The binder, an antibody Fv, covered a surface made mostly of strands and loops on a bacterial haem-binding uptake Tiki superfamily ChaN domain-containing protein.

Target sequence: MIQEYSFGKIKIDDNEYNHDVQLMAGEVMPWRRAESHFFTQDELIGVIKGRTPKIIVIGNGHDGVMKVDQKVVDYCHENNIELKMDITGRAKDIYNELDEQKKEVLGLFHLTC

Starting design: VH: DVQLKQSGPGLVQPSQSLSITCTVSGFSLTKYNIHWVRQSPGKGLEWLGVIFRNGSTYYNAAFISRLTISKDNSKSQVFFKMNSLQANDTGIYYCGRLNNHNLLAYWGQGTSVTVSS VL: DIQMTQTTSSLSASLGDRVTISCRASQDIFSFLNWYQQKPDGTVKLLIYYAKTLASGVPSRFSGSGSGTDYSLTISNLEQEDIATYFCQQLVNFERTFGGGTKLEIK

Predicted structure:
């Protein structure tokens, strides 16, 4: 469960992380991307490889500066993946609700801009 | 207390299937994921896959064609099945659970598997 | 894929010695590295996470160091109970890759 978020910092299950994270079914992993402010289809495919999420929640930064390529949106639509995006402060609440409902949700959270 | 206890065969003929049951206590399979790892003389420790608390699975690509992980939440049991075993599949197979730092800290006792040549 | 290499497969040392076990990643893993201890009976225990943080209950004679691609586990004042095989493991991606292990024996 995501407990707190502020610029550059997120607290999940009593642990603090100071890097971008991916989150699924209580497991936290680093979310490494080539560009700080841009997220691509190839990077999405690489992140979800071998997993079959039905919902992806993207936190696009504290101020929403991270741009999500239209190809990411199109990929999710073509593969029947529900995509939800918001600033990270709101995206964490969307993720927590879906995870508590036991949905197959993958959270991707950019922590800075 | 968190415990994972494993059962299954020790000797397997080539091309046969391996089945291991991991029985857990001290926690619920509806709240925690179960990971599988093996140790072999040639490759050391290898992560094989996971069954998530919501019932979905994710497998190491090298094993996806012959590995199935399933569970029964009410019996606190996780089932590991791997098909088409060969001699290089000889090793010790473990089920495990993450701690609250996302680290594989709770391990079953291991199931020693020998694939006869 | 990230490969983890422990070039020393076996190591002998005397009681009381200081021992260093090395681990190299094929690419930067940003200190997302764990160390595990496997006793001769097969039981496995987490020793160190995030390259240098000791897990609960681990004696202070164990320490971790390194960054980037190069990491080390150090055991000071070696004790009989430290007979084990030691594995590094990356946690940068979901497919948790392990090193090949270093078997430590007491002479």
């Amino acid at each position: 469960m995501i407990q707190e978020y502020s610029f550059g910092k997120i607290k999940i299950d009593d642990n603090e992380y100071n890097h971008d994270v991916q989150l699924m079914a209580g497991e936290v992993m680093p979310w490494r991307r080539a560009e700080s402010h841009f997220f691509t289809q190839d990077e999405l495919i690489g992140v979800i490889k071998g997993r079959t999420p039905k919902i992806i929640v993207i936190g696009n930064g504290h101020d929403g500066v991270m741009k999500v390529d239209q190809k990411v949106v199109d990929y999710c639509h073509e593969n029947n993946i529900e995509l939800k995006m918001d600033i990270t402060g709101r995206a964490k609440d969307i993720y927590n609700e879906l995870d508590e409902q036991k949905k197959e949700v993958l959270g991707l959270f950019h922590l800075t801009c | 207390d968190v415990q994972l206890k494993q059962s299954g065969p020790g000797l397997v003929q080539p091309s046969q299937s391996l089945s291991i049951t991991c029985t857990v206590s001290g926690f619920s399979l509806t709240k925690y994921n179960i990971h599988w790892v093996r140790q072999s003389p040639g490759k050391g420790l290898e992560w094989l896959g996971v069954i998530f608390r919501n019932g979905s699975t994710y497998y190491n690509a090298a094993f996806i064609s012959r590995l199935t992980i399933s569970k029964d939440n009410s019996k606190s049991q996780v089932f590991f099945k791997m098909n088409s075993l060969q001699a290089n599949d000889t090793g010790i197979y473990y089920c495990g659970r993450l701690n609250n730092h996302n680290l594989l800290a709770y391990w079953g006792q291991g199931t020693s598997v020998t694939v006869s040549s | 894929d990230i490969q983890m290499t422990q070039t020393t497969s076996s190591l002998s040392a005397s009681l009381g010695d200081r021992v260093t076990i090395s681990c190299r990643a094929s690419q930067d893993i940003f200190s997302f590295l764990n160390w595990y201890q496997q006793k001769p009976d097969g039981t496995v225990k987490l020793l160190i996470y995030y390259a240098k943080t000791l897990a609960s209950g681990v004696p202070s004679r164990f320490s971790g160091s390194g960054s980037g691609t190069d990491y080390s586990l150090t055991i000071s004042n070696l004790e009989q109970e430290d007979i084990a095989t030691y594995f590094c493991q990356q946690l940068v991606n979901f497919e948790r890759t392990f090193g090949g292990g270093t078997k430590l024996e007491i002479k």

Every structure and binding effect described here was predicted by computation, not measured. Numbering is sequential along each chain; binder residues are marked VH or VL, and unmarked residues belong to the target.

At the start, E27 formed a salt bridge with VL R96 and hydrogen bonds with VH N33 and VH H35. VL loops rested against H19, M29, P30 and R32, while VH loops reached N15, Y17, A25, R51 and E104. Each round was compared with the parent sequence, the best design up to that point.

Round 1 combined VL F32Y and VL L91P. The phenylalanine had rested against H19 and P30, and the leucine against M29. Computed binding stayed about level. The tyrosine hydrogen-bonded to H19 but left P30, and the proline only grazed M29, so gains and losses may have cancelled.

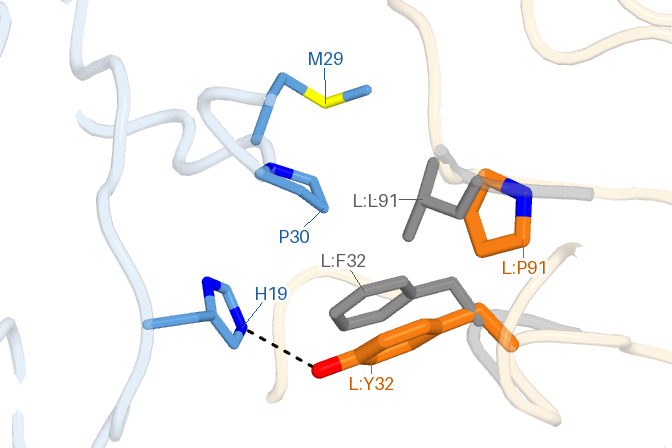
VL F32Y and VL L91P near H19, M29 and P30, with old side chains gray, new ones orange and target residues blue. Each close-up shows one of several predicted models, with close polar atoms joined by dashes; the text follows the consensus of the predictions, so the two can differ.

Round 2 paired VH N102F with VL F30D. The asparagine, in CDR-H3, had hydrogen-bonded to Y17 and the V28 backbone, and VL F30 had lain against R32. Computed binding went down. The new phenylalanine touched Y17, V28 and M29 without those bonds, and the aspartate hardly reached R32 despite its complementary charge. Either loss could have been responsible.

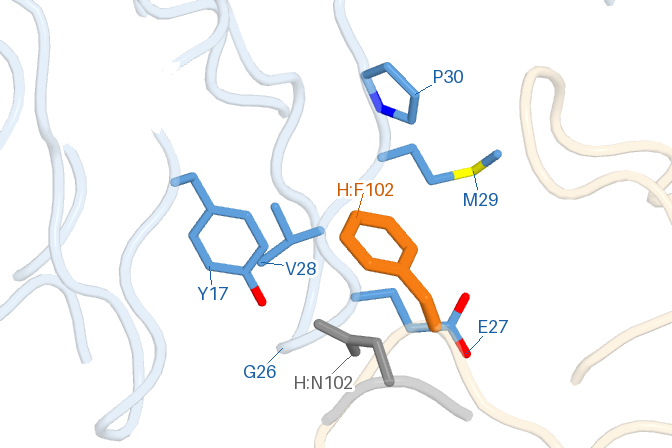
VH N102F beside Y17, V28 and M29.

In round 3, VH N100D changed a residue whose backbone bonded to N15, and VL F32W enlarged the ring against H19 and P30. The result was a comparable predicted binder. The backbone bond survived and the tryptophan met Y17 and P30, suggesting room for different aromatic rings.

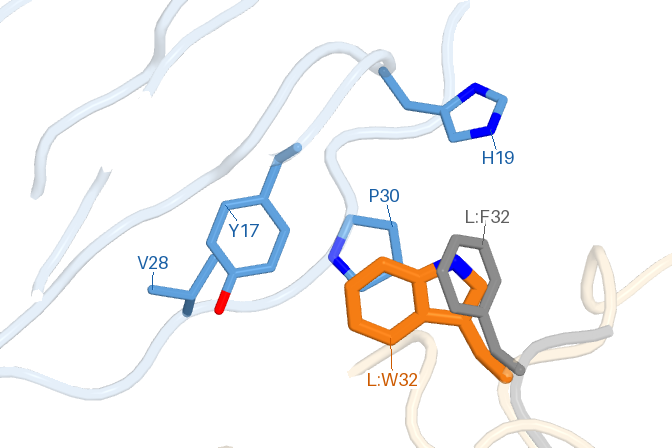
VL F32W with Y17, H19 and P30.

Round 4 introduced VL F32I at the same site and VL F94N in CDR-L3, where the ring had covered E27 and M29. This was a poorer predicted binder. The isoleucine retained only P30, and the asparagine bonded to the V47 backbone instead, probably too little compensation for the lost aromatic packing.

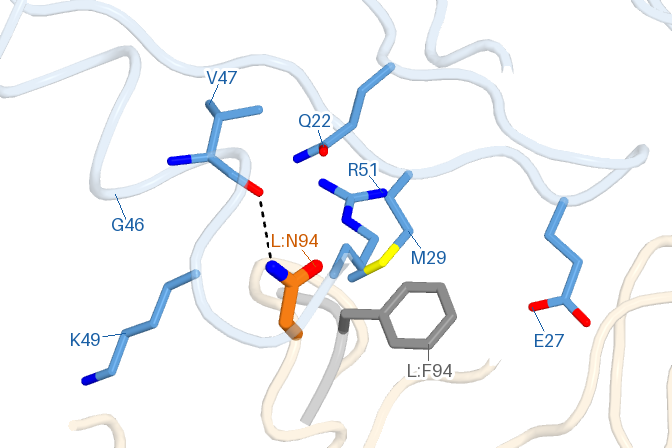
VL F94N among E27, M29 and V47.

Round 5 replaced the same rings, over H19 and P30 and over E27 and M29, through VL F32L and VL F94H. Computed binding fell. The histidine kept M29 and hydrogen-bonded to R51 but left E27, while the leucine touched only P30. Reduced packing was again a plausible cause.

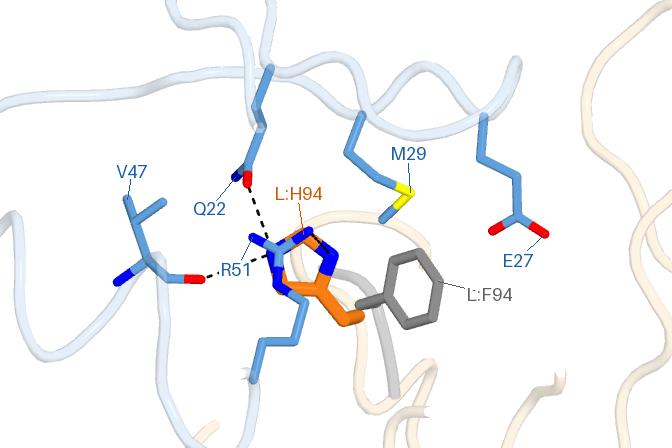
VL F94H near E27, M29 and R51.

Round 6 combined VH N100Q, at the backbone bond to N15, with VL F32L, at the contact with H19 and P30. The variant was a poorer predicted binder. Both the N15 bond and the H19 contact disappeared. Aliphatic replacements of VL F32 had consistently accompanied declines, suggesting a preference for a broad, flat ring, although none was tested alone.

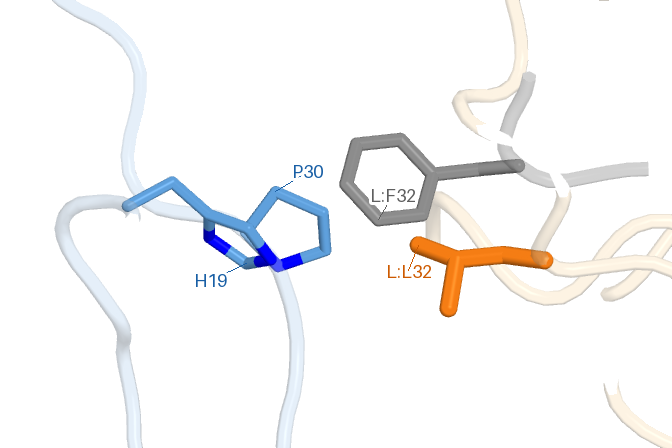
VL F32L beside H19 and P30.

Round 7 made the edits VH H101K and VL F94W. The histidine had hydrogen-bonded to N15, and the phenylalanine had covered E27 and M29. Computed binding went up, and both edits entered the parent sequence. The tryptophan kept those contacts, extended to M24 and R51, and hydrogen-bonded to Q22, whereas the lysine scarcely met N15. An indole offers a wider face and an NH donor, making it the likelier contributor, though the edits were not separated.

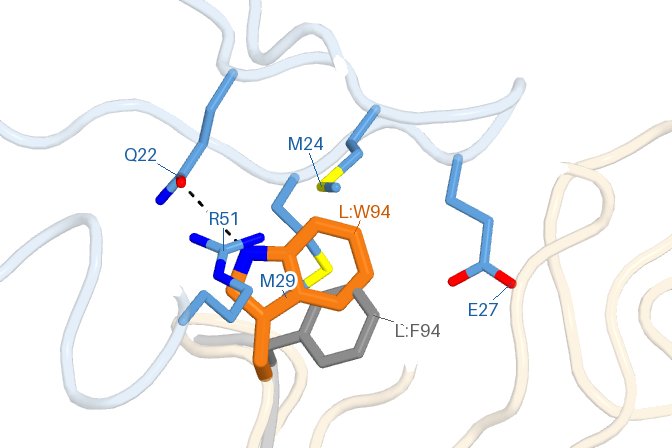
VL F94W among Q22, M24, E27, M29 and R51.

Round 8 tested VH F52Y, at a ring lying against M24 and A25, with VL V92Y, where valine had only brushed M29 and P30. Computed binding changed little. VH Y52 lost M24 while VL Y92 settled against P30 and R32, possibly an even exchange.

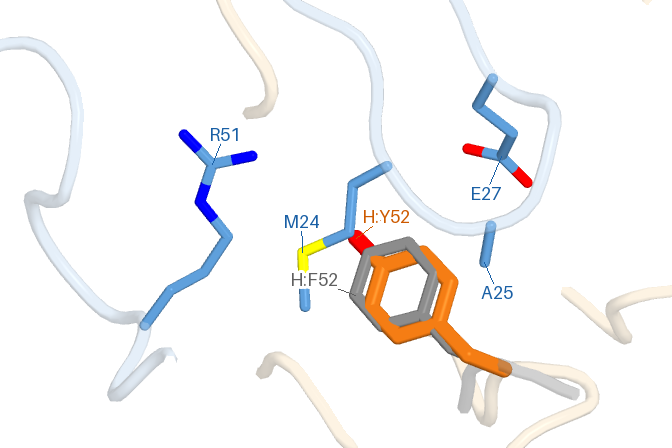
VH F52Y near M24 and A25.

In round 9, VH R53Y replaced an arginine that touched A25 and formed a salt bridge with D99, and VL F30I replaced the ring against R32. The design was about as good a predicted binder as the parent sequence. The tyrosine kept A25, hydrogen-bonded to D99 and reached K102, and the isoleucine met P30 and R32. These contacts apparently stood in for the old ones.

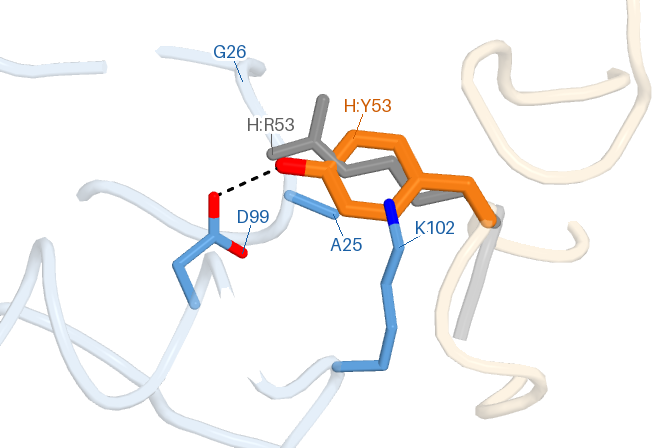
VH R53Y with A25, D99 and K102.

Round 10 altered CDR-H3 through VH L98I and VH K101R. The leucine had rested on E27, and the lysine had lain just within reach of N15. Computed binding dropped. The isoleucine still touched E27 and the arginine gained a hydrogen bond to N15, so the contacts did not explain the decline.

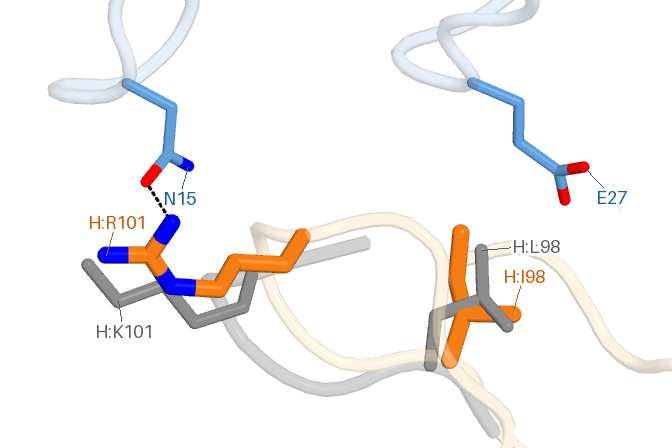
VH K101R and VH L98I with N15 and E27.

Round 11 brought together VH T30I and VH N102E. The threonine's backbone had bonded to K102, and the asparagine had bonded to the V28 backbone. A poorer predicted binder resulted. The K102 bond was lost, while the glutamate kept the V28 bond and pressed against E27, where like charges may have repelled.

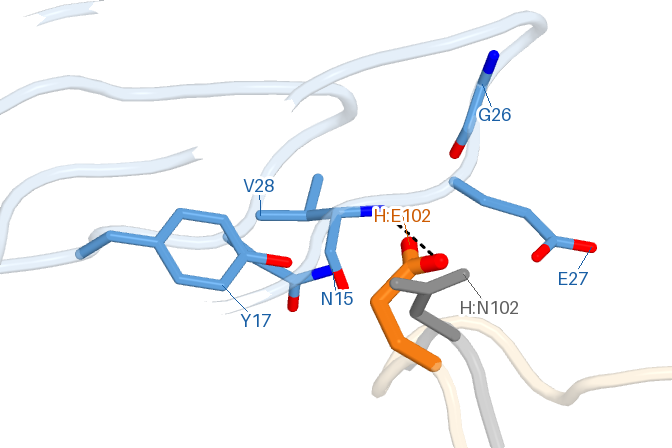
VH N102E near Y17, E27 and V28.

The edits in round 12 were VL L91F, at a leucine now only skimming M29 and P30, and VL R96K, at the salt bridge to E27. Computed binding held roughly steady. The phenylalanine remained peripheral and the lysine preserved the bridge, suggesting that either positive side chain could serve.

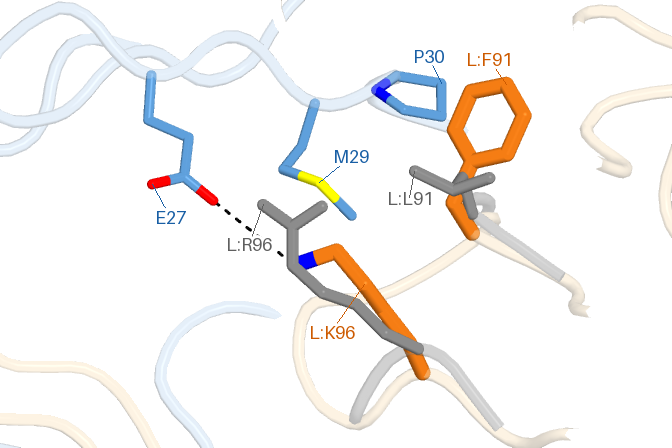
VL R96K and VL L91F beside E27, M29 and P30.

Round 13 applied VH K101S and VL N93L to residues in marginal contact with N15 and M29, respectively. Computed binding went down. The replacements were equally marginal. Elsewhere, VH Y58 lost its packing against K49 and VL L91 regained M29, leaving no clear explanation.

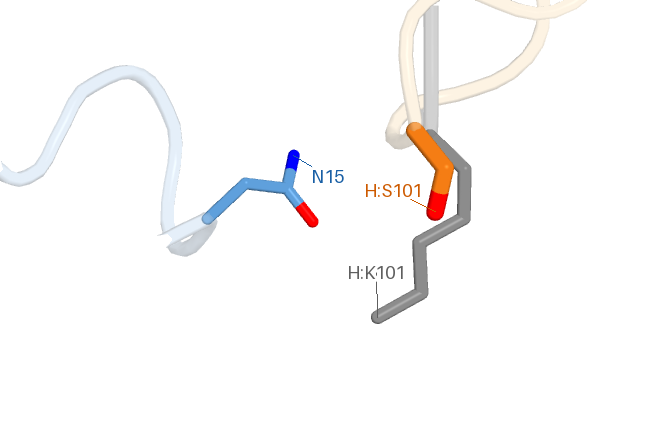
VH K101S near N15.

Round 14 combined VH S56N, where serine had touched E104, with VL W94N, where tryptophan had spanned Q22, M24, E27, M29 and R51. This was a far poorer predicted binder. VL N94 retained only R51, and VH N56 hardly met E104. Loss of the large ring over the methionines probably dominated, consistent with rounds 4 and 7, though the VH edit may have contributed.

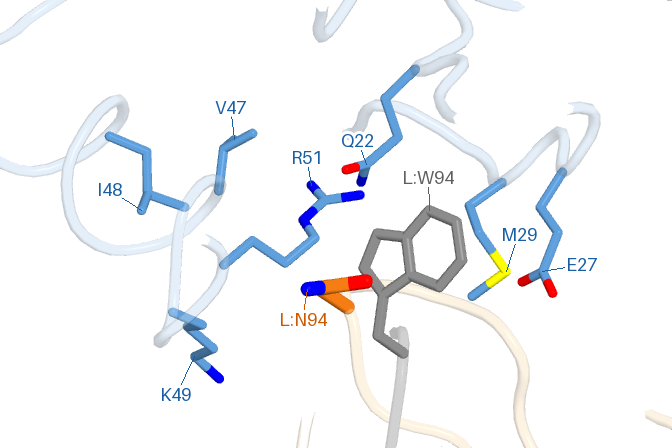
VL W94N among Q22, E27, M29 and R51.

Round 15 changed CDR-H2 through VH R53K and VH Y58W. The arginine had touched A25 and paired with D99; the tyrosine had lain against K49 and R51 and bonded to the K49 backbone. Computed binding rose, and both edits were kept. The lysine held A25 without the salt bridge, while the tryptophan contacted M24, R51 and L106 and hydrogen-bonded to E104. The neighbouring VH Y59 backbone also gained a bond to R51. Added hydrophobic packing plausibly outweighed the lost bridge, although neither edit was tested alone.

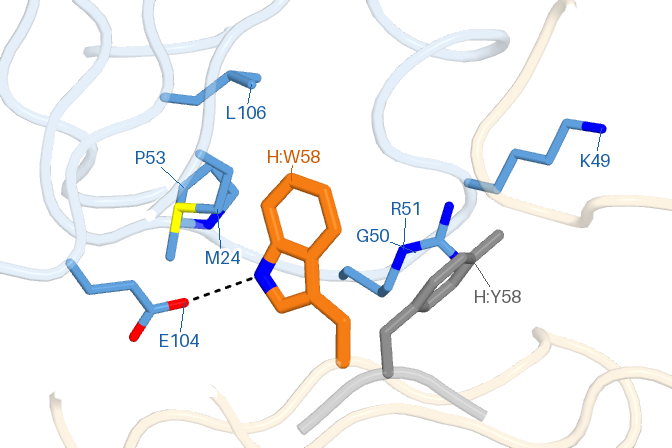
VH Y58W among M24, R51, E104 and L106.

The best design came from round 15 and carried VH R53K, VH Y58W, VH H101K and VL F94W. It was a far better predicted binder than the starting design, and its interface was modelled with confidence.

Final design: VH: DVQLKQSGPGLVQPSQSLSITCTVSGFSLTKYNIHWVRQSPGKGLEWLGVIFKNGSTWYNAAFISRLTISKDNSKSQVFFKMNSLQANDTGIYYCGRLNNKNLLAYWGQGTSVTVSS VL: DIQMTQTTSSLSASLGDRVTISCRASQDIFSFLNWYQQKPDGTVKLLIYYAKTLASGVPSRFSGSGSGTDYSLTISNLEQEDIATYFCQQLVNWERTFGGGTKLEIK

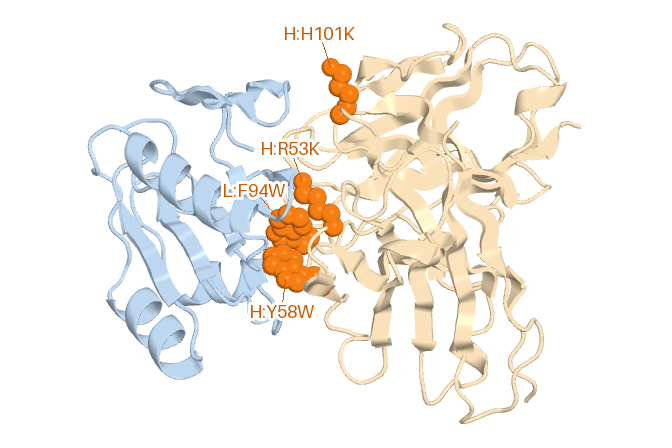
The final complex, with the target pale blue, the binder pale orange and side chains that differ from the start as orange spheres.

Overall, the predictions favored large aromatic side chains able to donate a hydrogen bond around the target's methionines: VL W94 over Q22, M24 and M29, and VH W58 against M24, E104 and L106. Each arrived with a lysine edit, so their individual roles remained inferences. E27 stayed surrounded by VH N33, VH H35 and a positive charge at VL 96, where arginine or lysine fitted. The predictions also favored keeping an aromatic ring at VL 32 and asparagine at VH 102, near Y17 and V28. VH 53 tolerated varied side chains, and its salt bridge appeared dispensable.

The changes to avoid, judging from paired edits, were smaller polar residues at VL 94, aliphatic residues at VL 32, and phenylalanine or glutamate at VH 102. Replacing VH K101 with arginine or serine also accompanied lower computed binding, for unclear reasons. A new hydrogen bond was not enough by itself; computed binding went up in the designs that coupled one with broader aromatic packing around M24.